Mutating a minibinder against bacterial aspartate kinase

The target sequence, from a bacterial aspartate kinase: MTDPQKIETGGLIYKGHISMVGLIGIPTQPGIGGRYFSHLAEADIHVELIVNLFDGDKYDHILVCVDRDNFDATLEITQKIHEMVGSQSIIHDRNVALVCISSLDFEESQVIAGHMFKTLGDNDINILGISSSVSSVTCMIEDKDLDKALFELRQAFIL

Our starting design, an 87-residue minibinder: MLRRKATRTYGGREYTLDIVIYLEGVDDDGDASLYVQITINDNSEPPDPDNDIYYDAQIIKKADDDEDTVFDKVLDRVDKVMNRVLR

Here is the predicted structure of the unmutated complex.
């Protein structure tokens, strides 16, 4: 008997060969995010994922995922914006991956998100960033954790 | 194992789907549990397996379904998911 409490979904989507670059401690001001993304677009850098986080101290954090071949260019642009806006620091990880669980029924992505986060957390997989929509939840993780994440997510959900 | 390639458009971009289907089991009514793996490559980019998107799903094959029906079910499922994820 398989686990009768597995959550039904529309499937698991994942992508490797991704890098992450983040601007940390951006002063909360209108237009700073737009400036950053405009510079990336001008350099023809496709962004696979955007995560924007607020830490409650009037600072923003922006993380972007790009194809690994664009890591150096993205980091260079990020350094320019960091200096321009006076953010606190830059973080980066050259080797990350994206894992996504989708729903077919427009059911609560919150339920999928909770189960996904618990599954990854119970298996010591750090979530570097989260993006969700009404019908999907995407987690950014270290590339080294991808195989374990896939194994555990395949067991935790009905795909 | 069943395998087929398909060309699909999502978000105005063309993709090649390499669809592989494995049998997981058959129940007493003859209905099969299938595991689907799709490798999705963006045809607008130079070919690079490192840029592929991967999709896993589970589908039920009814006893009376032929291969074309199974692949139609798979394509219907992945179309729905990709249009939601890429939008």
């Amino acid at each position: 008997m398989t686990d009768p409490q597995k959550i039904e979904t529309g499937g698991l989507i994942y992508k490797g060969h991704i890098s992450m670059v983040g601007l940390i401690g951006i002063p909360t001001q209108p237009g700073i995010g737009g400036r950053y993304f405009s510079h990336l677009a001008e350099a023809d850098i496709h962004v696979e994922l955007i995560v924007n986080l607020f830490d409650g101290d009037k600072y923003d954090h922006i993380l972007v995922c790009v194809d690994r071949d664009n890591f150096d260019a993205t980091l260079e642009i990020t350094q320019k914006i960091h200096e321009m806006v006076g953010s606190q620091s830059i973080i980066h990880d050259r080797n990350v991956a994206l894992v996504c669980i989708s729903s077919l029924d427009f059911e609560e992505s919150q339920v999928i998100a909770g189960h996904m986060f618990k599954t990854l957390g119970d298996n010591d997989i750090n979530i570097l960033g989260i993006s969700s929509s009404v019908s999907s939840v995407t987690c950014m993780i270290e590339d080294k954790d991808l195989d374990k994440a896939l194994f555990e997510l395949r067991q935790a959900f009905i795909l | 194992m069943l395998r087929r390639k398909a060309t699909r458009t999502y978000g105005g971009r063309e993709y090649t789907l390499d669809i592989v289907i494995y049998l997981e089991g058959v129940d007493d009514d003859g209905d099969a549990s299938l595991y689907v793996q799709i490798t999705i490559n963006d045809n607008s980019e130079p070919p690079d397996p490192d840029n592929d998107i991967y999709y896993d799903a589970q589908i039920i094959k009814k006893a009376d379904d032929d291969e074309d029906t199974v692949f139609d079910k798979v394509l219907d499922r992945v179309d729905k998911v990709m249009n939601r994820v890429l939008r």

The site is a strand edge. The binder's fourth strand pairs with the backbone of target Leu12 and Tyr14 and reaches Leu159. Its helix rests on target Gly10, Ile13 and Ser102, while a loop approaches target His17 and Asp69. Every structure and every change in binding here comes from computation, not measurement.

1. We begin with Asp48Asn + Asp56Lys, which is predicted to bind worse than the start. In the loop, Asn48 removes a negative charge near target Asp69. On the fourth strand, Lys56 keeps the backbone bond to target Leu12 but gives up a salt bridge to Arg154. Binder Glu24 picks up that arginine, yet the charge reversal remains the likelier cost.

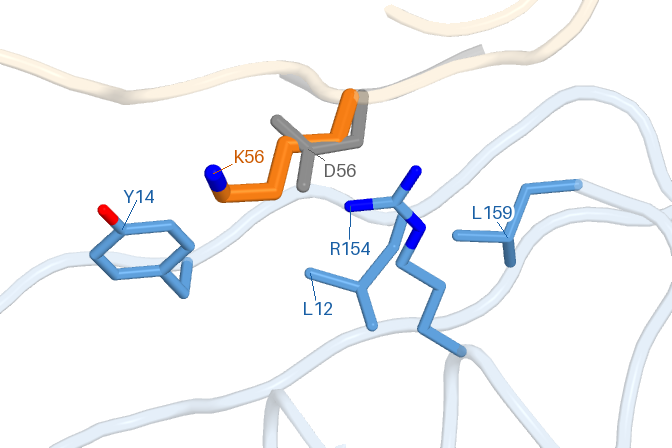
Asp56Lys beside target Leu12, Tyr14 and Arg154, with the old side chain gray, the new one orange and target residues blue. Throughout, dashed lines are the polar contacts of just the one model drawn; some don't hold up in repeat predictions, and the text doesn't count them.

2. Asp50Ser + Tyr55Lys gives a large predicted loss. Loop residue Asp50 had rested against target His17, while Tyr55, on the pairing strand, covered target Gly11 and hydrogen-bonded to the Gly10 backbone. The mutant cannot be placed reliably on the target, so we have no new contacts to interpret.

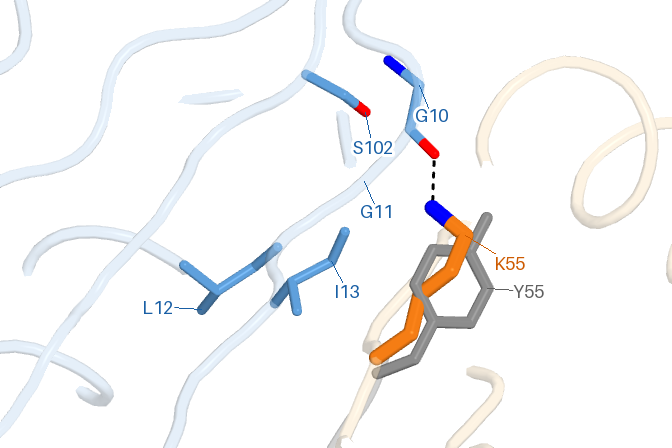
Tyr55Lys, shown with target Gly10 through Ile13 and Ser102.

3. Tyr35Leu + Gln58Leu underperforms in silico. On the third strand, position 35 loses its hydrogen bond to target Arg154. Leu58 still pairs with the backbone of target Leu159, but lacks glutamine's packing and additional hydrogen bond there. Leucine has no polar group to offer at either site, and either mutation could be responsible.

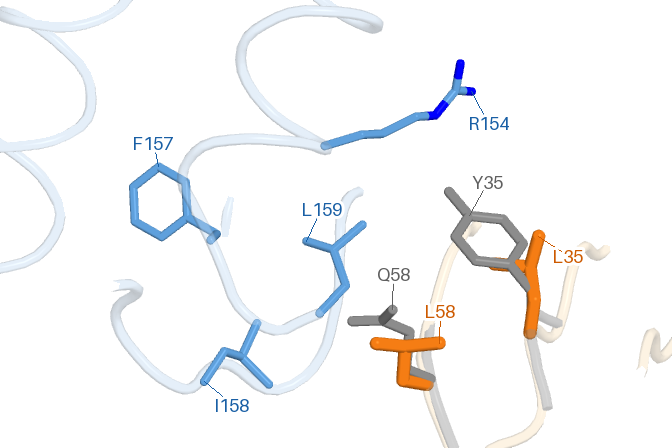
Tyr35Leu and Gln58Leu near target Arg154 and Leu159.

4. Asn51Lys + Tyr54His brings a predicted gain and becomes the running best. Asn51 only grazed the target; Lys51 reaches from the loop to lie against target His17 and form salt bridges with Asp67 and Asp69. His54 preserves tyrosine's contacts with target Tyr14, and binder Asp48 no longer sits close to Asp69. Matching the acidic patch plausibly explains the gain, though the mutations arrive together. We carry both forward.

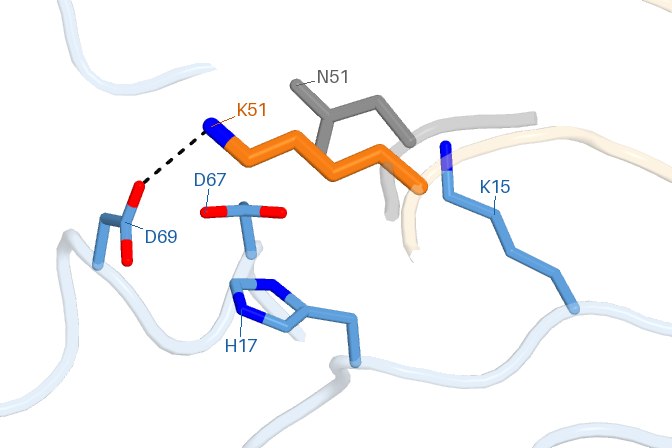
Asn51Lys with target Lys15, His17, Asp67 and Asp69.

5. Tyr55Gln + Gln58Asn is predicted to bind far worse than the running best. Gln55 touches target Ile13 in place of Gly10 and Gly11, whereas Asn58 keeps backbone pairing and packing with target Leu159, losing the additional hydrogen bond. Glycines leave backbone exposed for a flat ring to cover, so the missing ring is a reasonable suspect.

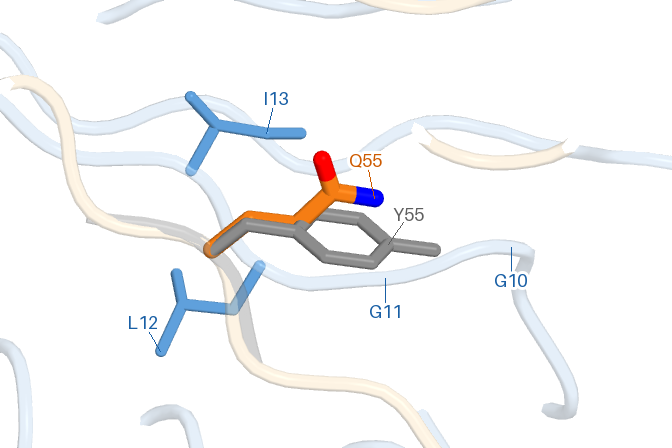
Tyr55Gln beside target Gly10 through Ile13.

6. With Tyr35Glu + Tyr55Thr, we see a large predicted loss. In the running best, Tyr35 only brushes target Arg154 and Leu159, while Tyr55 covers the glycines. No trustworthy complex emerges for the mutant. The result fits a need for the ring at 55 without isolating it.

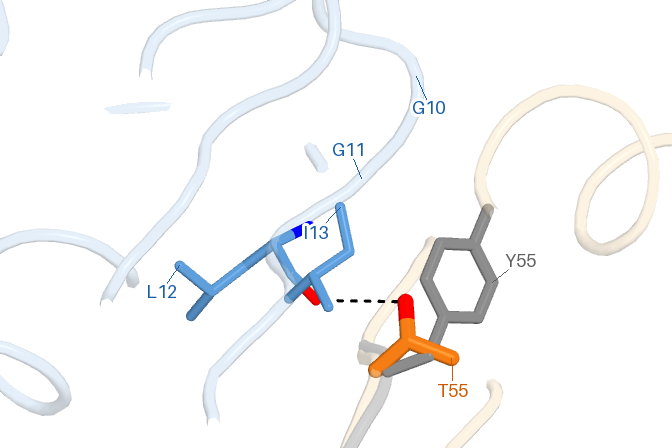
Tyr55Thr, shown with target Gly10 through Ile13.

7. Gln58Glu + Val85Leu leaves predicted binding about the same, and we keep neither mutation. Glu58 holds on to target Leu159, minus the additional hydrogen bond. On the helix, the larger Leu85 settles against target Ile13, while binder Asp48 again nears target Asp69. These changes may cancel, or each may matter little.

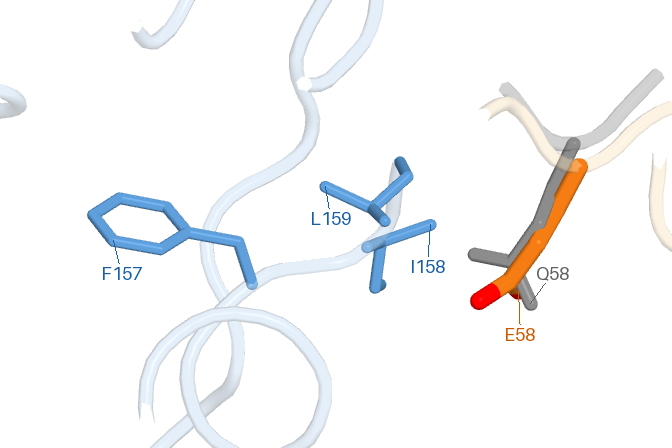
Gln58Glu beside target Phe157, Ile158 and Leu159.

8. Asp56Tyr + Gln58Val is predicted to bind worse. Both backbone pairings survive, but Tyr56 trades the salt bridge for packing against target Arg154 and Leu159, and Val58 loses glutamine's other contacts with Leu159. Together with the first mutant, this suggests that an acid at 56 suits the arginine better than bulk or positive charge does.

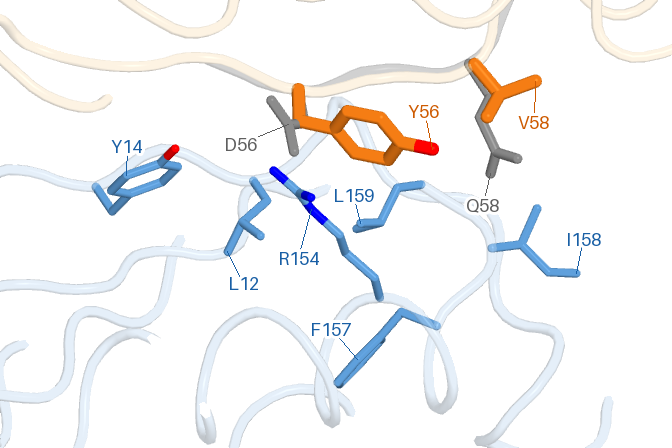
Asp56Tyr and Gln58Val with target Leu12, Tyr14, Arg154 and Leu159.

9. Tyr55Phe + Val85Ala makes no appreciable difference in silico, so the running best stands. Without the hydroxyl, Phe55 loses the hydrogen bond to target Gly10 and sits only lightly on that strand. Ala85, like valine, skims target Ile13. The hydroxyl appears dispensable when the ring stays.

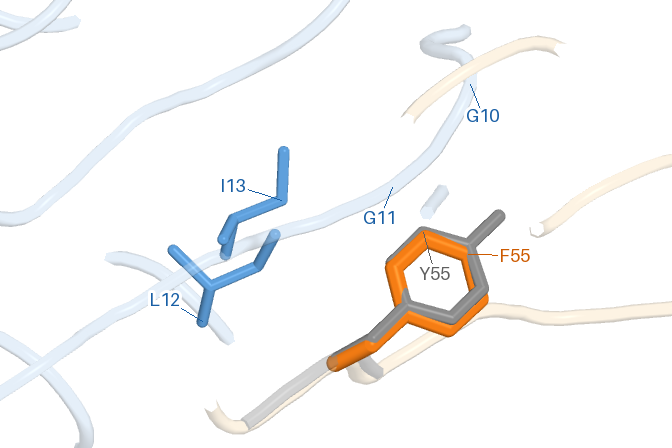
Tyr55Phe near target Gly10 through Ile13.

10. Tyr55Phe + Met82Leu outperforms the running best in silico, and both mutations are carried forward. Phe55 again lacks the hydrogen bond, but now lies against target Gly11 and Ile13. On the helix, Leu82 just reaches Ile13, where methionine had no lasting contact, and binder Tyr35 gains packing against target Leu159. A snugger hydrophobic patch may be the reason. Since Phe55 brought no gain alongside Ala85, we cannot credit it alone.

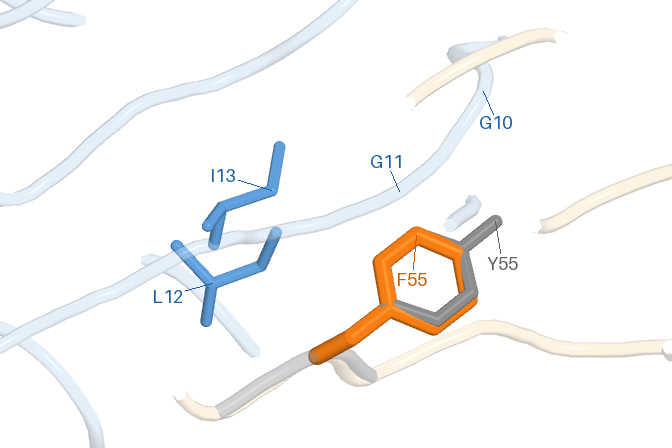
Tyr55Phe with target Gly10, Gly11, Leu12 and Ile13.

11. Arg77Gln + Val81Tyr, both on the helix, produces a large predicted loss. Gln77 retains the hydrogen bond to the backbone of target Gly10, but not arginine's packing. Tyr81 gains a hydrogen bond to target Ser103 while leaving Ile13, and binder Arg84 shifts its hydrogen bond from Ser103 to Ser135. Perhaps tyrosine is too bulky for valine's niche, although losing the arginine could matter as much.

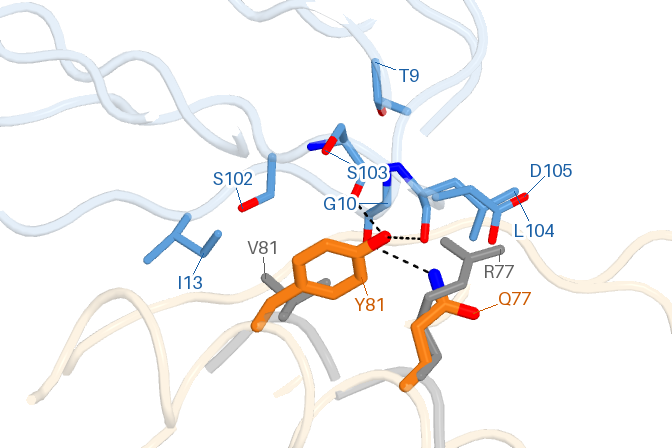
Arg77Gln and Val81Tyr beside target Gly10, Ile13, Ser102 and Ser103.

12. Lys51Asn + Arg77Tyr underperforms by a wide margin in silico. Asn51 makes a backbone hydrogen bond to target Lys15, but the salt bridges to Asp67 and Asp69 disappear. Tyr77 keeps the contacts with target Gly10 and adds Leu104, while binder Tyr35 and Gln58 lose contacts with target Leu159. Each mutation removes a positive charge, and the lost bridges offer the most direct explanation.

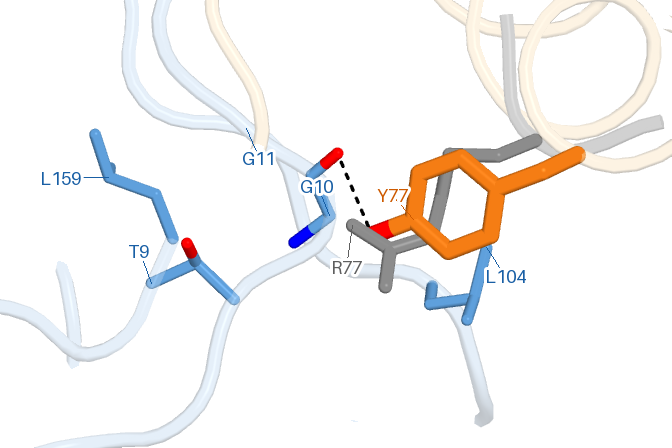
Arg77Tyr near target Thr9, Gly10 and Leu104.

13. For Asp50Leu + Phe55Leu, the result is a predicted loss. Leu50 leaves target His17, and binder Lys51 loses its packing against target Asp67, although the loop gains backbone bonds to Lys15 and Gly16. Leu55 touches the same target residues as phenylalanine. The cost may lie in the rearranged loop, or in a branched side chain covering the strand less well than a ring.

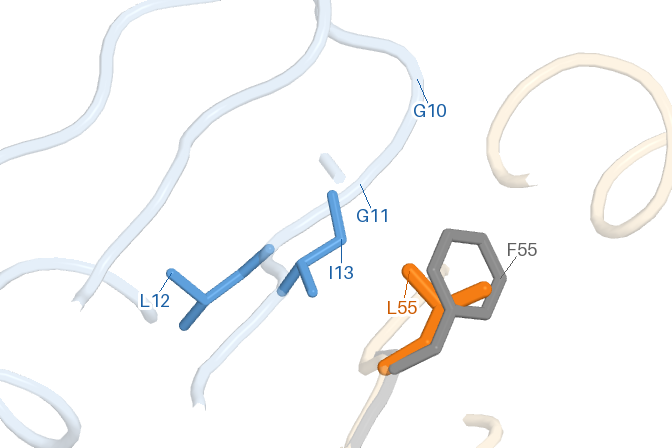
Phe55Leu beside target Gly10 through Ile13.

14. Gln37Met + Lys51His is predicted to bind about as well as the running best, which stays. On the third strand, either residue at 37 merely brushes target Arg154. His51 replaces the salt bridges with hydrogen bonds to the same target aspartates, Asp67 and Asp69, suggesting that a donor able to reach them can stand in for lysine.

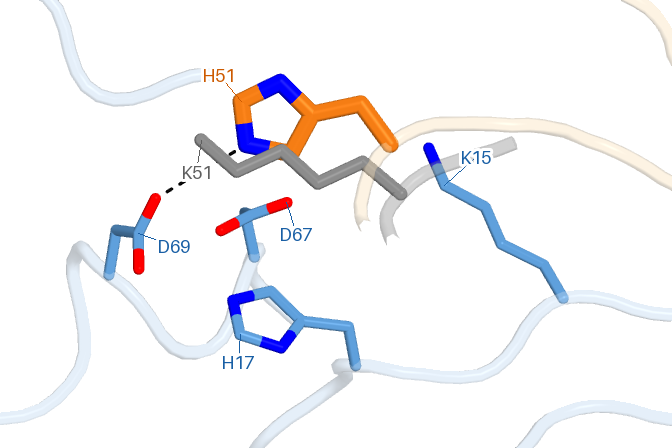
Lys51His with target His17, Asp67 and Asp69.

15. Gln58Asn + Arg84Glu comes out roughly level in silico and is not kept. Asn58 retains only backbone pairing with target Leu159. On the helix, Glu84 loses the hydrogen bond to target Ser103 and most contact with Ser135. The contacts do not explain this tolerance, but it points to Tyr55Gln as the main problem in mutant 5.

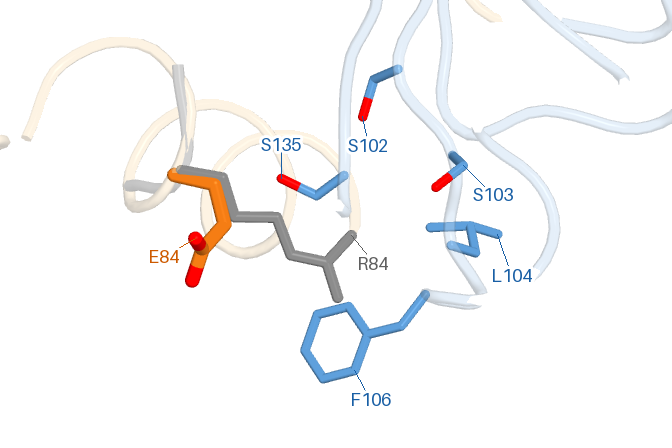
Arg84Glu near target Ser103, Leu104, Phe106 and Ser135.

16. Asp52Ser + Val85Phe yields no clear predicted change, and the running best holds. Loop position 52 stays at the fringe of target Tyr14 and Lys15. Phe85 extends beyond valine to meet target Ile13 and Cys100, but binder Phe55 loses Ile13, so one hydrophobic contact may simply replace another.

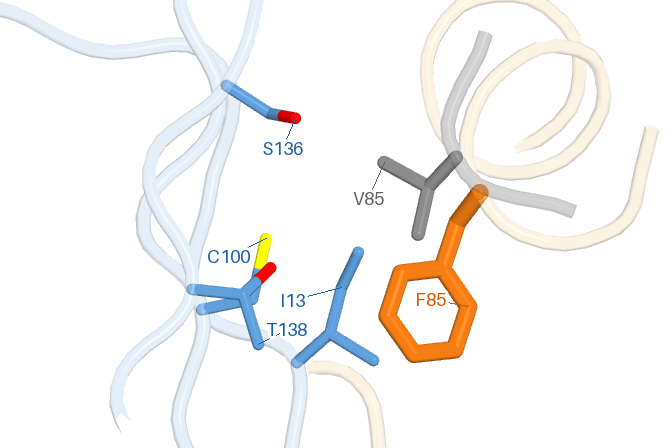
Val85Phe beside target Ile13, Cys100 and Ser136.

The overall best is mutant 10, carrying Asn51Lys + Tyr54His + Tyr55Phe + Met82Leu. Its interface is modelled with confidence, and it is predicted to bind far better than the start.

Its sequence: MLRRKATRTYGGREYTLDIVIYLEGVDDDGDASLYVQITINDNSEPPDPDKDIHFDAQIIKKADDDEDTVFDKVLDRVDKVLNRVLR

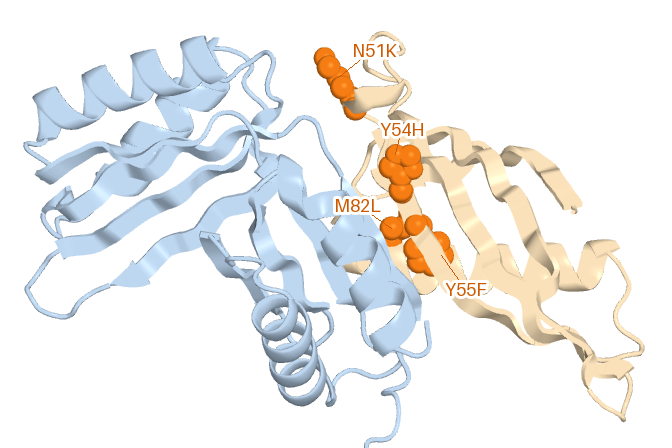
The whole final complex, with the target pale blue, the binder pale orange and the side chains that differ from the start as orange spheres.

So what does this target want? The predictions favor a strand paired through binder positions 54, 56 and 58, with an aromatic ring at 55 over target Gly11 and Ile13, and aspartate at 56 facing target Arg154. They favor lysine, or apparently histidine, at 51 for target Asp67 and Asp69. On the binder's helix, they favor Arg77 and a compact Val81, with Leu82 accompanying Phe55.

Binder positions 37, 52, 84 and 85 look permissive, and 58 accepts other polar residues. With the caution that every mutation came paired, the predictions argue against losing the ring at 55 or the acid at 56, leaving the target's acidic patch unpartnered, replacing Tyr35, Asp50 or Arg77, enlarging 81, or making 58 aliphatic.